The starting design was an 83-residue helical minibinder set against the ribonuclease P protein component from Methyloversatilis, or possibly one domain of it.

Target sequence: MTAGSTSPASHGNFAFRPEYRLRKTDEFSSVFALRRTQRSRHFVIHHGPSAIGGARLGVVVAKRHLKRANARNLVKRVAREAFRHLRSELKPLDIVLRLNARPDSLDRHHLRTELDALLCRVRRPDDKAATETAR

Starting design: QNAFEMMYEAAEDIKNPDLKEGVEYMLNVLHDMGLEDEKMVKKMAEFIKKYAKKDPSSLKEFKEVLKKHPDNPFAQETLKELQ

The two are predicted to dock like this:
């Protein structure tokens, strides 16, 4: 089937888009310098205006909080999944999500619930009233 | 004792809580990226210079903290980059 090459996400990593990630140290330092944060029980997000007009994410999971690499990768994956699900609703911000305390458990559901709640704090204002009246 | 452990140790002496958080933040970023020794030193110095544009007293405090760690080669190299 040749139609796979015509899909909107033509590469095998369409769910993982590099342009939606912060990757350079300068990007991380610029976001921090704005000193704008939201905090949850185990995580912090730092945020600032996006260079691309849409939300981007960097994830930091320091070894001092989780010594095992598979645990750190699990947290990073859950964070990226939460972000991908919510991205279209987020303000156009560069976001650094940082693990700030050792989690009580690595249960994906508990991690995801906390991360969803944290990211929802930087959603765009609700446009439901505007949408409902757009006829 | 590795470069990150030595720099986290030096950062404990920072009194300004915003500066301390920023230094630890960048150490975490650099550590997670696997940037070692010379690259860590360079990137930390770049961060502090950028940070200090909004808070010039932070540069002075950070330099004073690094001077208190003469046996820490990474603190001394960072101080040198800030000169």
């Amino acid at each position: 089937m040749t139609a796979g090459s015509t899909s909107p996400a033509s590469h095998g990593n369409f769910a993982f888009r590099p342009e939606y990630r912060l990757r350079k140290t300068d990007e991380f330092s610029s976001v921090f310098a704005l000193r704008r944060t939201q905090r949850s029980r185990h995580f912090v997000i730092h945020h600032g205006p996006s260079a691309i007009g849409g939300a981007r994410l960097g994830v930091v999971v320091a070894k001092r909080h989780l010594k095992r690499a598979n645990a750190r990768n699990l947290v990073k994956r859950v964070a990226r999944e939460a972000f991908r699900h919510l991205r279209s609703e987020l303000k156009p911000l560069d976001i650094v999500l940082r693990l700030n305390a050792r989690p009580d458990s690595l249960d994906r559901h508990h991690l995801r619930t906390e991360l969803d709640a944290l990211l929802c704090r930087v959603r765009r204002p609700d446009d439901k009233a505007a949408t409902e009246t757009a006829r | 004792q590795n470069a990150f452990e030595m720099m986290y140790e030096a950062a404990e002496d920072i009194k300004n809580p915003d500066l301390k958080e920023g230094v630890e933040y960048m150490l975490n970023v650099l550590h997670d990226m696997g940037l070692e020794d010379e690259k860590m030193v360079k990137k930390m110095a770049e961060f502090i210079k950028k940070y200090a544009k909004k808070d010039p007293s932070s540069l002075k405090e950070f330099k004073e903290v690094l001077k208190k760690h003469p046996d820490n080669p990474f603190a001394q190299e960072t101080l040198k980059e800030l000169q």

The binder's second helix lay across a target helix and the neighbouring strands. Its Tyr25 sat among the target's Phe28, Phe32, His46, Val96 and Arg98, while its Glu21 and Asp32 formed salt bridges on either side. The binder's third helix ran along the target from Thr25 to Arg35, and its first helix reached the target's Arg64 loop through Tyr8.

However plausible they seem, all structures and binding effects here were computed, not measured. Each variant was made from the best design so far, the current lead, and compared with it.

## Variant 1: position 25

The first replacement was tyrosine 25 to tryptophan. This second-helix tyrosine had nestled among the target's aromatic and strand residues and hydrogen-bonded to the backbone of Phe28.

The change was predicted to weaken binding greatly, and the complex could not be modelled reliably. Tryptophan is bulkier and lacks the hydroxyl, so it probably could neither fit the pocket nor preserve the bond.

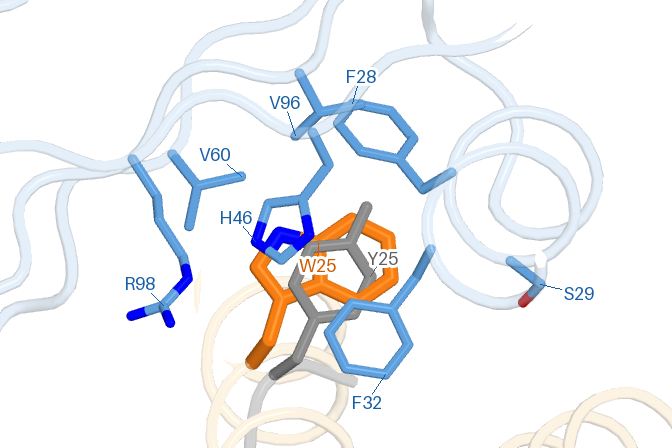
Tyrosine 25 to tryptophan near the target's Phe28, Phe32, His46 and Arg98, with the old side chain gray, the new one orange and target residues blue. The close-ups each come from a single predicted structure, whose polar contacts are dashed; the text goes by what most predictions agree on, which may be fewer bonds.

## Variant 2: positions 29 and 47

Valine 29 to isoleucine, in the second helix, came with phenylalanine 47 to leucine, in the third. The valine had touched the target's Phe28, and the phenylalanine its Ser29 and Phe32.

Predicted binding weakened sharply, and no dependable placement emerged. Isoleucine may have crowded a tight spot, or leucine may have covered less surface than the ring; the two effects could not be separated.

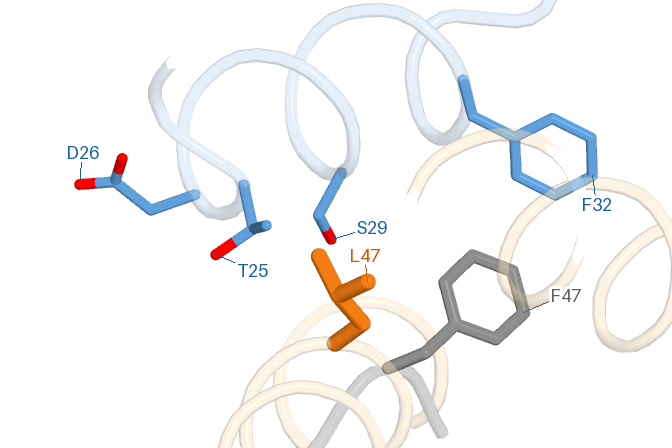
Phenylalanine 47 to leucine beside the target's Ser29 and Phe32.

## Variant 3: positions 29 and 32

This variant combined valine 29 to leucine with aspartate 32 to tyrosine. The valine had rested against the target's Phe28, and the aspartate, a turn further along, had paired with its Lys76.

Together they were predicted to weaken binding severely, leaving the binder's position uncertain. Both added bulk and tyrosine cannot form a salt bridge, so crowding or the missing charge could have been responsible.

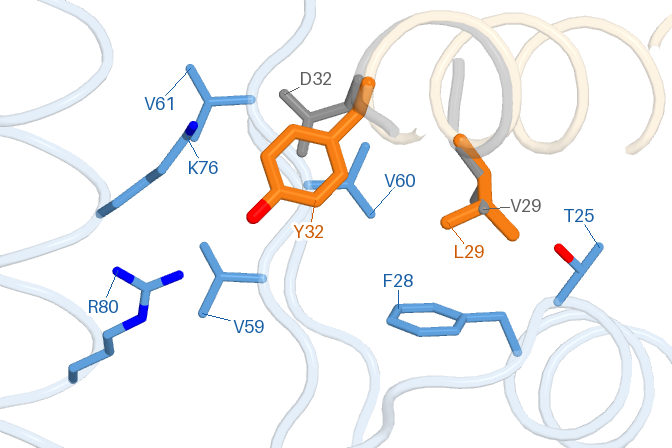
Aspartate 32 to tyrosine and valine 29 to leucine near the target's Phe28, Val60 and Lys76.

## Variant 4: position 26

Methionine 26 to serine altered a second-helix residue that had leaned on the target's Ser29.

A large weakening of binding was predicted, with no trustworthy model of the complex. That modest contact hardly explained the result. Methionine may also have supported the binder's own packing, which a small polar serine would do poorly.

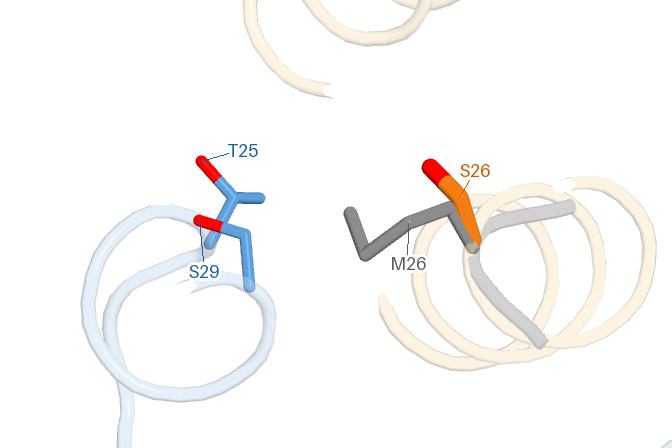
Methionine 26 to serine, laid onto the earlier design's pose, near the target's Thr25 and Ser29.

## Variant 5: positions 21, 43 and 51

The replacements were glutamate 21 to isoleucine, lysine 43 to glutamine and tyrosine 51 to aspartate. The glutamate had touched the target's Phe32 and paired with Arg39 and Arg98. In the third helix, the lysine had met the target's Thr25, while the tyrosine lay against Phe32 and hydrogen-bonded to Arg35.

The combination was predicted to weaken binding substantially. Isoleucine kept the Phe32 contact without the salt bridges, aspartate only grazed Arg35, and glutamine gained a hydrogen bond to Thr25. The lost charge pairs and aromatic packing probably outweighed that gain.

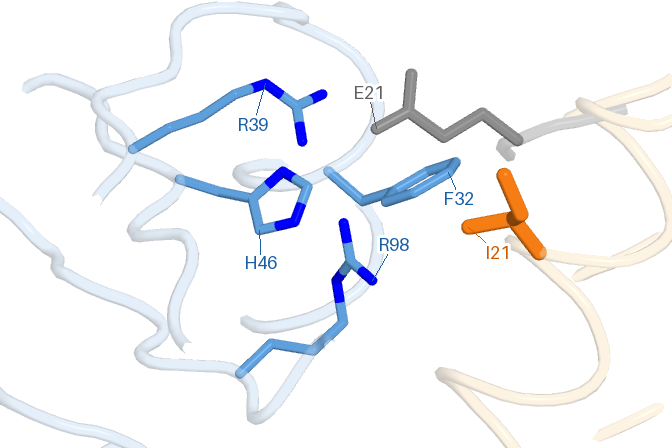
Glutamate 21 to isoleucine near the target's Phe32, Arg39 and Arg98.

## Variant 6: positions 25, 29 and 47

Tyrosine 25 to glutamine, valine 29 to glutamate and phenylalanine 47 to valine were made together. The original residues had jointly covered the target's Phe28 and Phe32.

Binding was predicted to weaken drastically, and the binder found no reliable placement. Removing aromatic rings and putting a charge against a hydrophobic patch plausibly undid the centre of the interface.

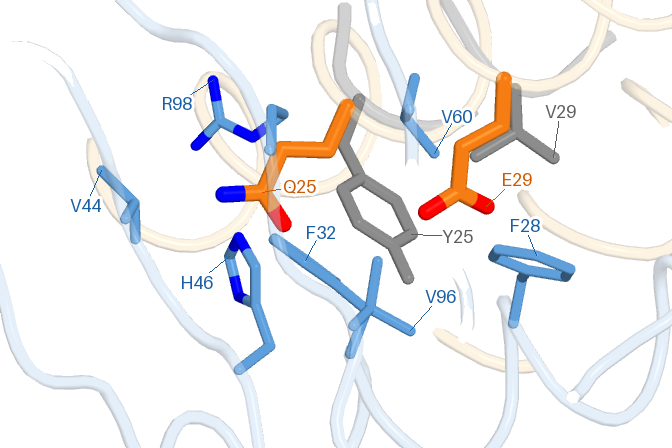
Tyrosine 25 to glutamine and valine 29 to glutamate, laid onto the earlier design's pose, near the target's Phe28, Phe32 and Val60.

## Variant 7: positions 28 and 30

Asparagine 28 to aspartate accompanied leucine 30 to phenylalanine, both in the second helix. The asparagine had touched the target's Ala62, and the leucine its Thr25.

The pair was predicted to strengthen binding, and both replacements entered the current lead. Aspartate kept the Ala62 contact and added salt bridges to the target's Arg64 and Arg98, while phenylalanine stayed against Thr25. A negative charge between arginines was an attractive explanation, although this variant alone could not assign the credit.

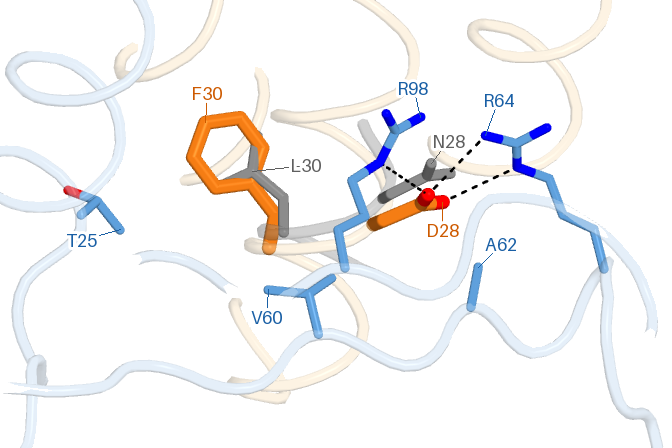
Asparagine 28 to aspartate and leucine 30 to phenylalanine near the target's Thr25, Ala62, Arg64 and Arg98.

## Variant 8: positions 28 and 43

Aspartate 28 to tyrosine was paired with lysine 43 to serine. The aspartate had bridged the target's Arg64 and Arg98, whereas the lysine now only brushed Thr25.

This was predicted to weaken binding considerably. Tyrosine touched Ala62 but made neither salt bridge, the likeliest cause, and serine remained marginal. A close approach of like charges, the binder's Glu46 and the target's Asp26, disappeared without rescuing the variant.

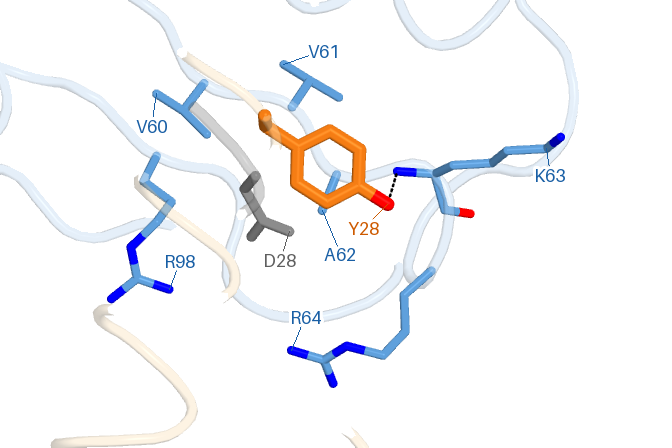
Aspartate 28 to tyrosine near the target's Ala62, Arg64 and Arg98.

## Variant 9: position 74

Phenylalanine 74 to tyrosine added a hydroxyl in the binder's fifth helix, at a position without lasting target contact.

The replacement was predicted to strengthen binding and joined the current lead. Tyrosine also stayed clear of the target, so its contacts did not explain the gain. An effect on the binder's own fold was possible.

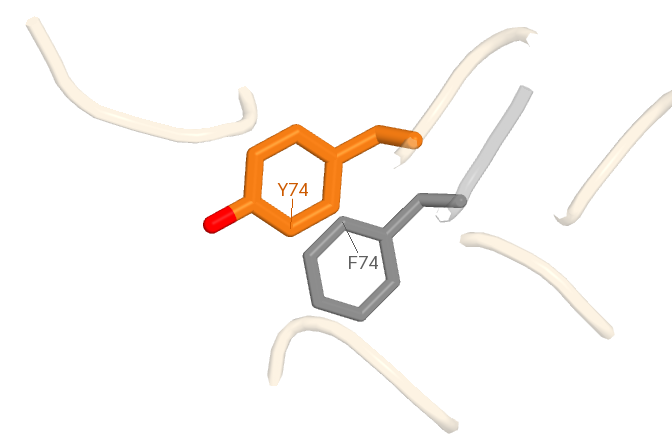
Phenylalanine 74 to tyrosine, with no target residue close enough to be drawn.

## Variant 10: positions 28 and 51

Next came aspartate 28 to serine with tyrosine 51 to asparagine. The aspartate had touched the target's Ala62 and paired with Arg64 and Arg98; the tyrosine had hydrogen-bonded to Arg35.

The prediction was for much weaker binding. Serine only skimmed Val60 and Ala62, and asparagine scarcely reached Arg35. The binder's Val29 also lost the target's Val60, and its Asp32 lost a hydrogen bond to the Val61 backbone. Losing the salt bridges may have loosened this whole stretch of helix.

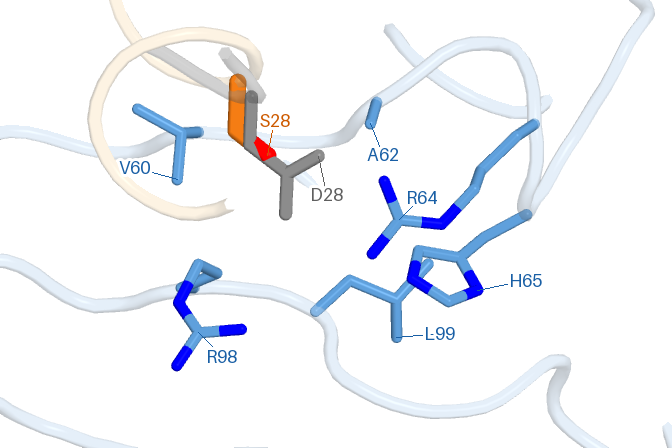
Aspartate 28 to serine near the target's Val60, Ala62, Arg64 and Arg98.

## Variant 11: position 28

Aspartate 28 to asparagine, made alone, restored the original residue at the position bridging the target's Arg64 and Arg98.

The reversal was predicted to weaken binding greatly. Asparagine touched Val60 and Ala62 but formed no salt bridges. The binder's Tyr8 left the target's Arg64, and its Val29 and Asp32 left Val60. Since asparagine and aspartate are nearly the same shape, this was the clearest evidence that the charge mattered.

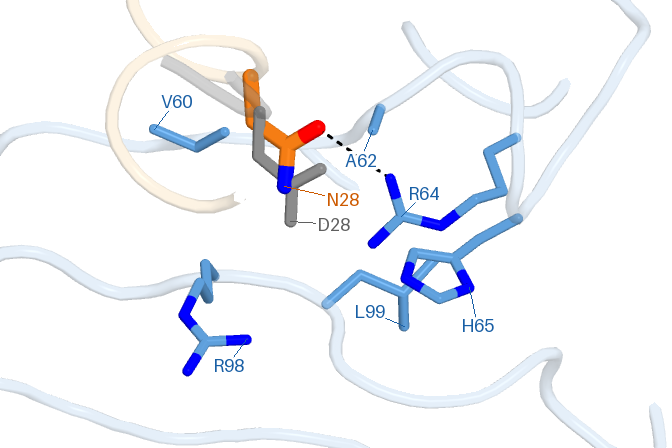
Aspartate 28 to asparagine near the target's Val60, Ala62, Arg64 and Arg98.

## Variant 12: position 51

Tyrosine 51 to phenylalanine removed the hydroxyl from a third-helix residue that had hydrogen-bonded to the target's Arg35.

Predicted binding was essentially unchanged, and the current lead stood. The ring lay against Phe32 and Arg35, suggesting that the hydrogen bond was dispensable or that packing made up for it.

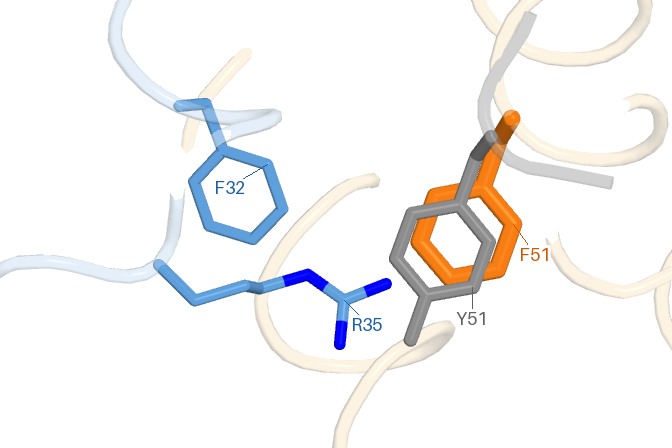
Tyrosine 51 to phenylalanine beside the target's Phe32 and Arg35.

## Variant 13: positions 22, 25 and 47

This variant combined glycine 22 to glutamate, tyrosine 25 to phenylalanine and phenylalanine 47 to methionine. The glycine had just brushed the target's Phe32, the tyrosine had filled its pocket and bonded to the Phe28 backbone, and the phenylalanine had covered Ser29 and Phe32.

These were predicted to weaken binding markedly. The new ring at 25 kept the pocket contacts but lost the hydrogen bond, and methionine only grazed Ser29. Glutamate touched Phe32 and bonded to Ser29. Elsewhere, the binder's Asp32 gained the target's Val61, but its Glu21 lost Arg39 and its Met33 lost Phe28. The missing hydroxyl, the lost ring at 47 and crowding at 22 were all plausible causes.

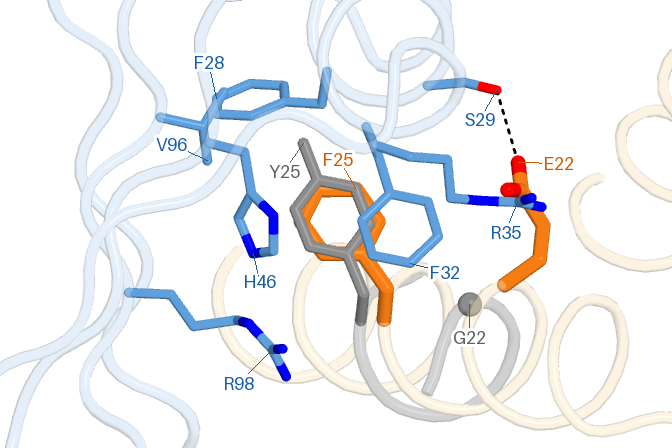
Tyrosine 25 to phenylalanine and glycine 22 to glutamate near the target's Phe28, Ser29 and Phe32.

## Variant 14: positions 8 and 28

Tyrosine 8 to isoleucine came with aspartate 28 to glutamate. Both original residues had engaged the target's Arg64, and the aspartate had also paired with Arg98.

A steep weakening of binding was predicted. Isoleucine made no lasting contact, and glutamate touched Ala62 without either salt bridge. The binder's Val29 and Asp32 lost their holds on the target's Val60 and Val61. Charge alone seemed insufficient, perhaps because glutamate was too long, though losing the tyrosine may also have contributed.

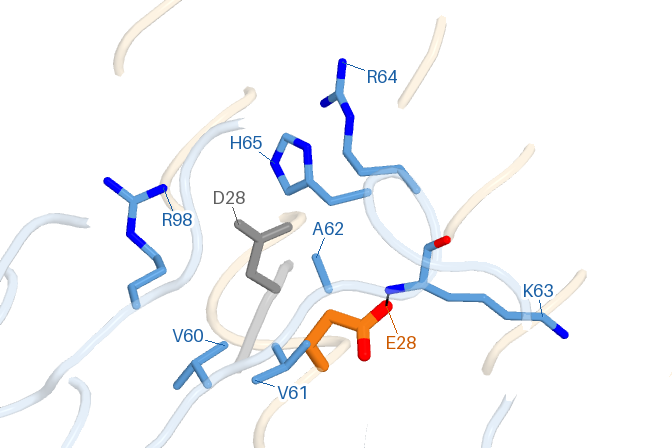
Aspartate 28 to glutamate near the target's Ala62, Arg64 and Arg98.

## Variant 15: positions 2, 31 and 51

The replacements were asparagine 2 to aspartate, histidine 31 to aspartate and tyrosine 51 to phenylalanine. The asparagine, in a loop, had made no lasting target contact. The second-helix histidine had leaned on the target's Lys63, and the tyrosine had bonded to Arg35.

The set was predicted to strengthen binding, and all three passed into the current lead. The binder's Asp31 touched the target's Ala62 and formed both a salt bridge and a backbone hydrogen bond with Lys63. Its Asp2 stayed clear, its Phe51 only brushed Phe32, and its Asp18 gained contact with Arg35. Asp31 was the likeliest contributor, since the phenylalanine alone had made little difference, but it was not tested separately.

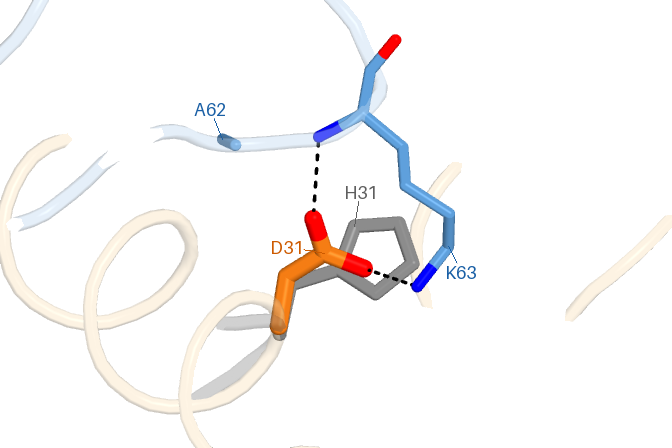
Histidine 31 to aspartate beside the target's Ala62 and Lys63.

## Variant 16: positions 28, 43 and 47

Aspartate 28 to valine, lysine 43 to glutamate and phenylalanine 47 to leucine were combined. The aspartate had paired with the target's Arg64 and Arg98, the lysine had skimmed Thr25, and the phenylalanine had covered Ser29 and Phe32.

Binding was predicted to weaken sharply. Valine touched Val60 and Ala62 without salt bridges, leucine scarcely met Ser29, and glutamate bonded to Thr25 but sat near the target's negative Asp26. The binder's Glu24 picked up Arg64 and its Met26 gained contacts, while its Tyr8, Tyr25 and Val29 lost Arg64, His46 and Val60 respectively. Lost charge pairing, thinner packing and repulsion could each have contributed.

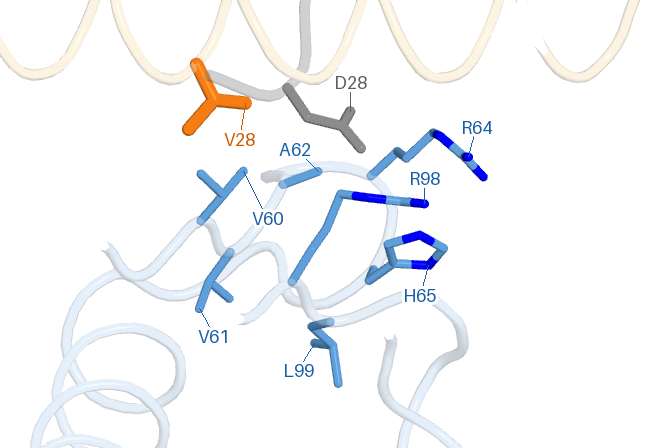
Aspartate 28 to valine near the target's Val60, Ala62, Arg64 and Arg98.

## Variant 17: positions 24 and 30

Glutamate 24 to tyrosine accompanied phenylalanine 30 to tyrosine, both in the second helix. The glutamate had only grazed the target's Arg64, and the phenylalanine had rested on Thr25.

The pair was predicted to leave binding about the same and was not kept. Each tyrosine repeated its predecessor's contact, suggesting that these positions had room for an aromatic ring with a hydroxyl but gained nothing from it.

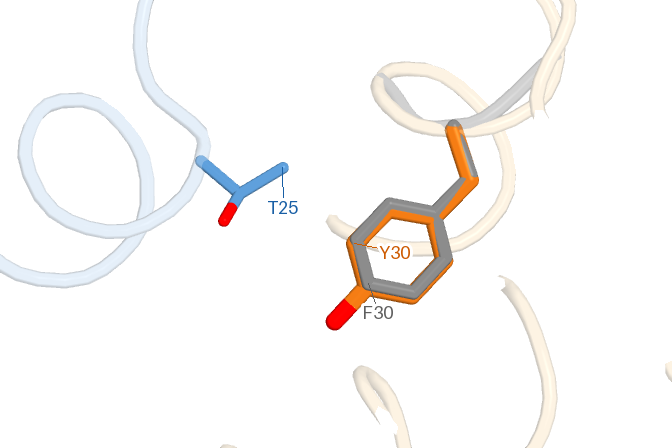
Phenylalanine 30 to tyrosine beside the target's Thr25.

## The resulting design and the target's preferences

The best design was variant 15, which carried Asp2, Asp28, Phe30, Asp31, Phe51 and Tyr74. It was predicted to bind far more strongly than the starting design, with a confidently modelled interface.

Final design: QDAFEMMYEAAEDIKNPDLKEGVEYMLDVFDDMGLEDEKMVKKMAEFIKKFAKKDPSSLKEFKEVLKKHPDNPYAQETLKELQ

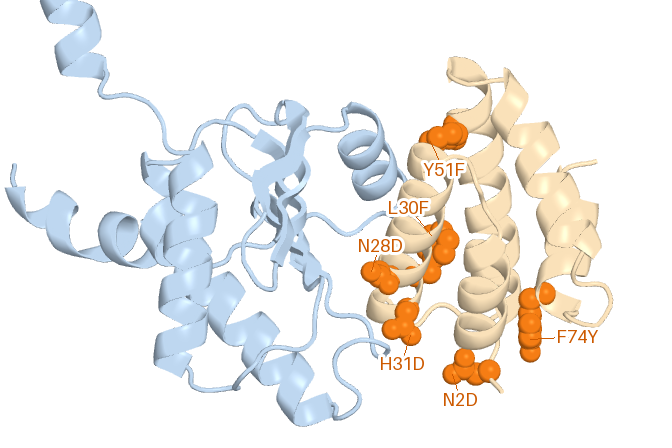
The whole final complex, with the target pale blue, the binder pale orange and the side chains that differ from the start shown as orange spheres.

The predictions favored a hydrophobic centre on the target's Phe28 and Phe32. The binder's Tyr25 supplied both a fitting ring and a backbone hydrogen bond, supported by Met26, Val29, Met33 and Phe47. Every variant altering position 25, 26, 29 or 47 was predicted to bind much more weakly, although only the tryptophan at 25 and serine at 26 were tested alone.

Around that centre, the predictions favored acidic side chains facing the target's basic ones. Aspartate at binder position 28, between Arg64 and Arg98, had the strongest support. The binder's Asp31 paired with Lys63, Asp32 with Lys76, Glu21 with Arg39 and Asp18 with Arg35. Binder positions 30 and 51 accepted either phenylalanine or tyrosine, and tyrosine was preferred at 74 for no visible interface reason.

The predictions argued against enlarging or stripping the central side chains, against a neutral or longer residue at binder position 28 and, more tentatively, against adding negative charge near the target's Asp26.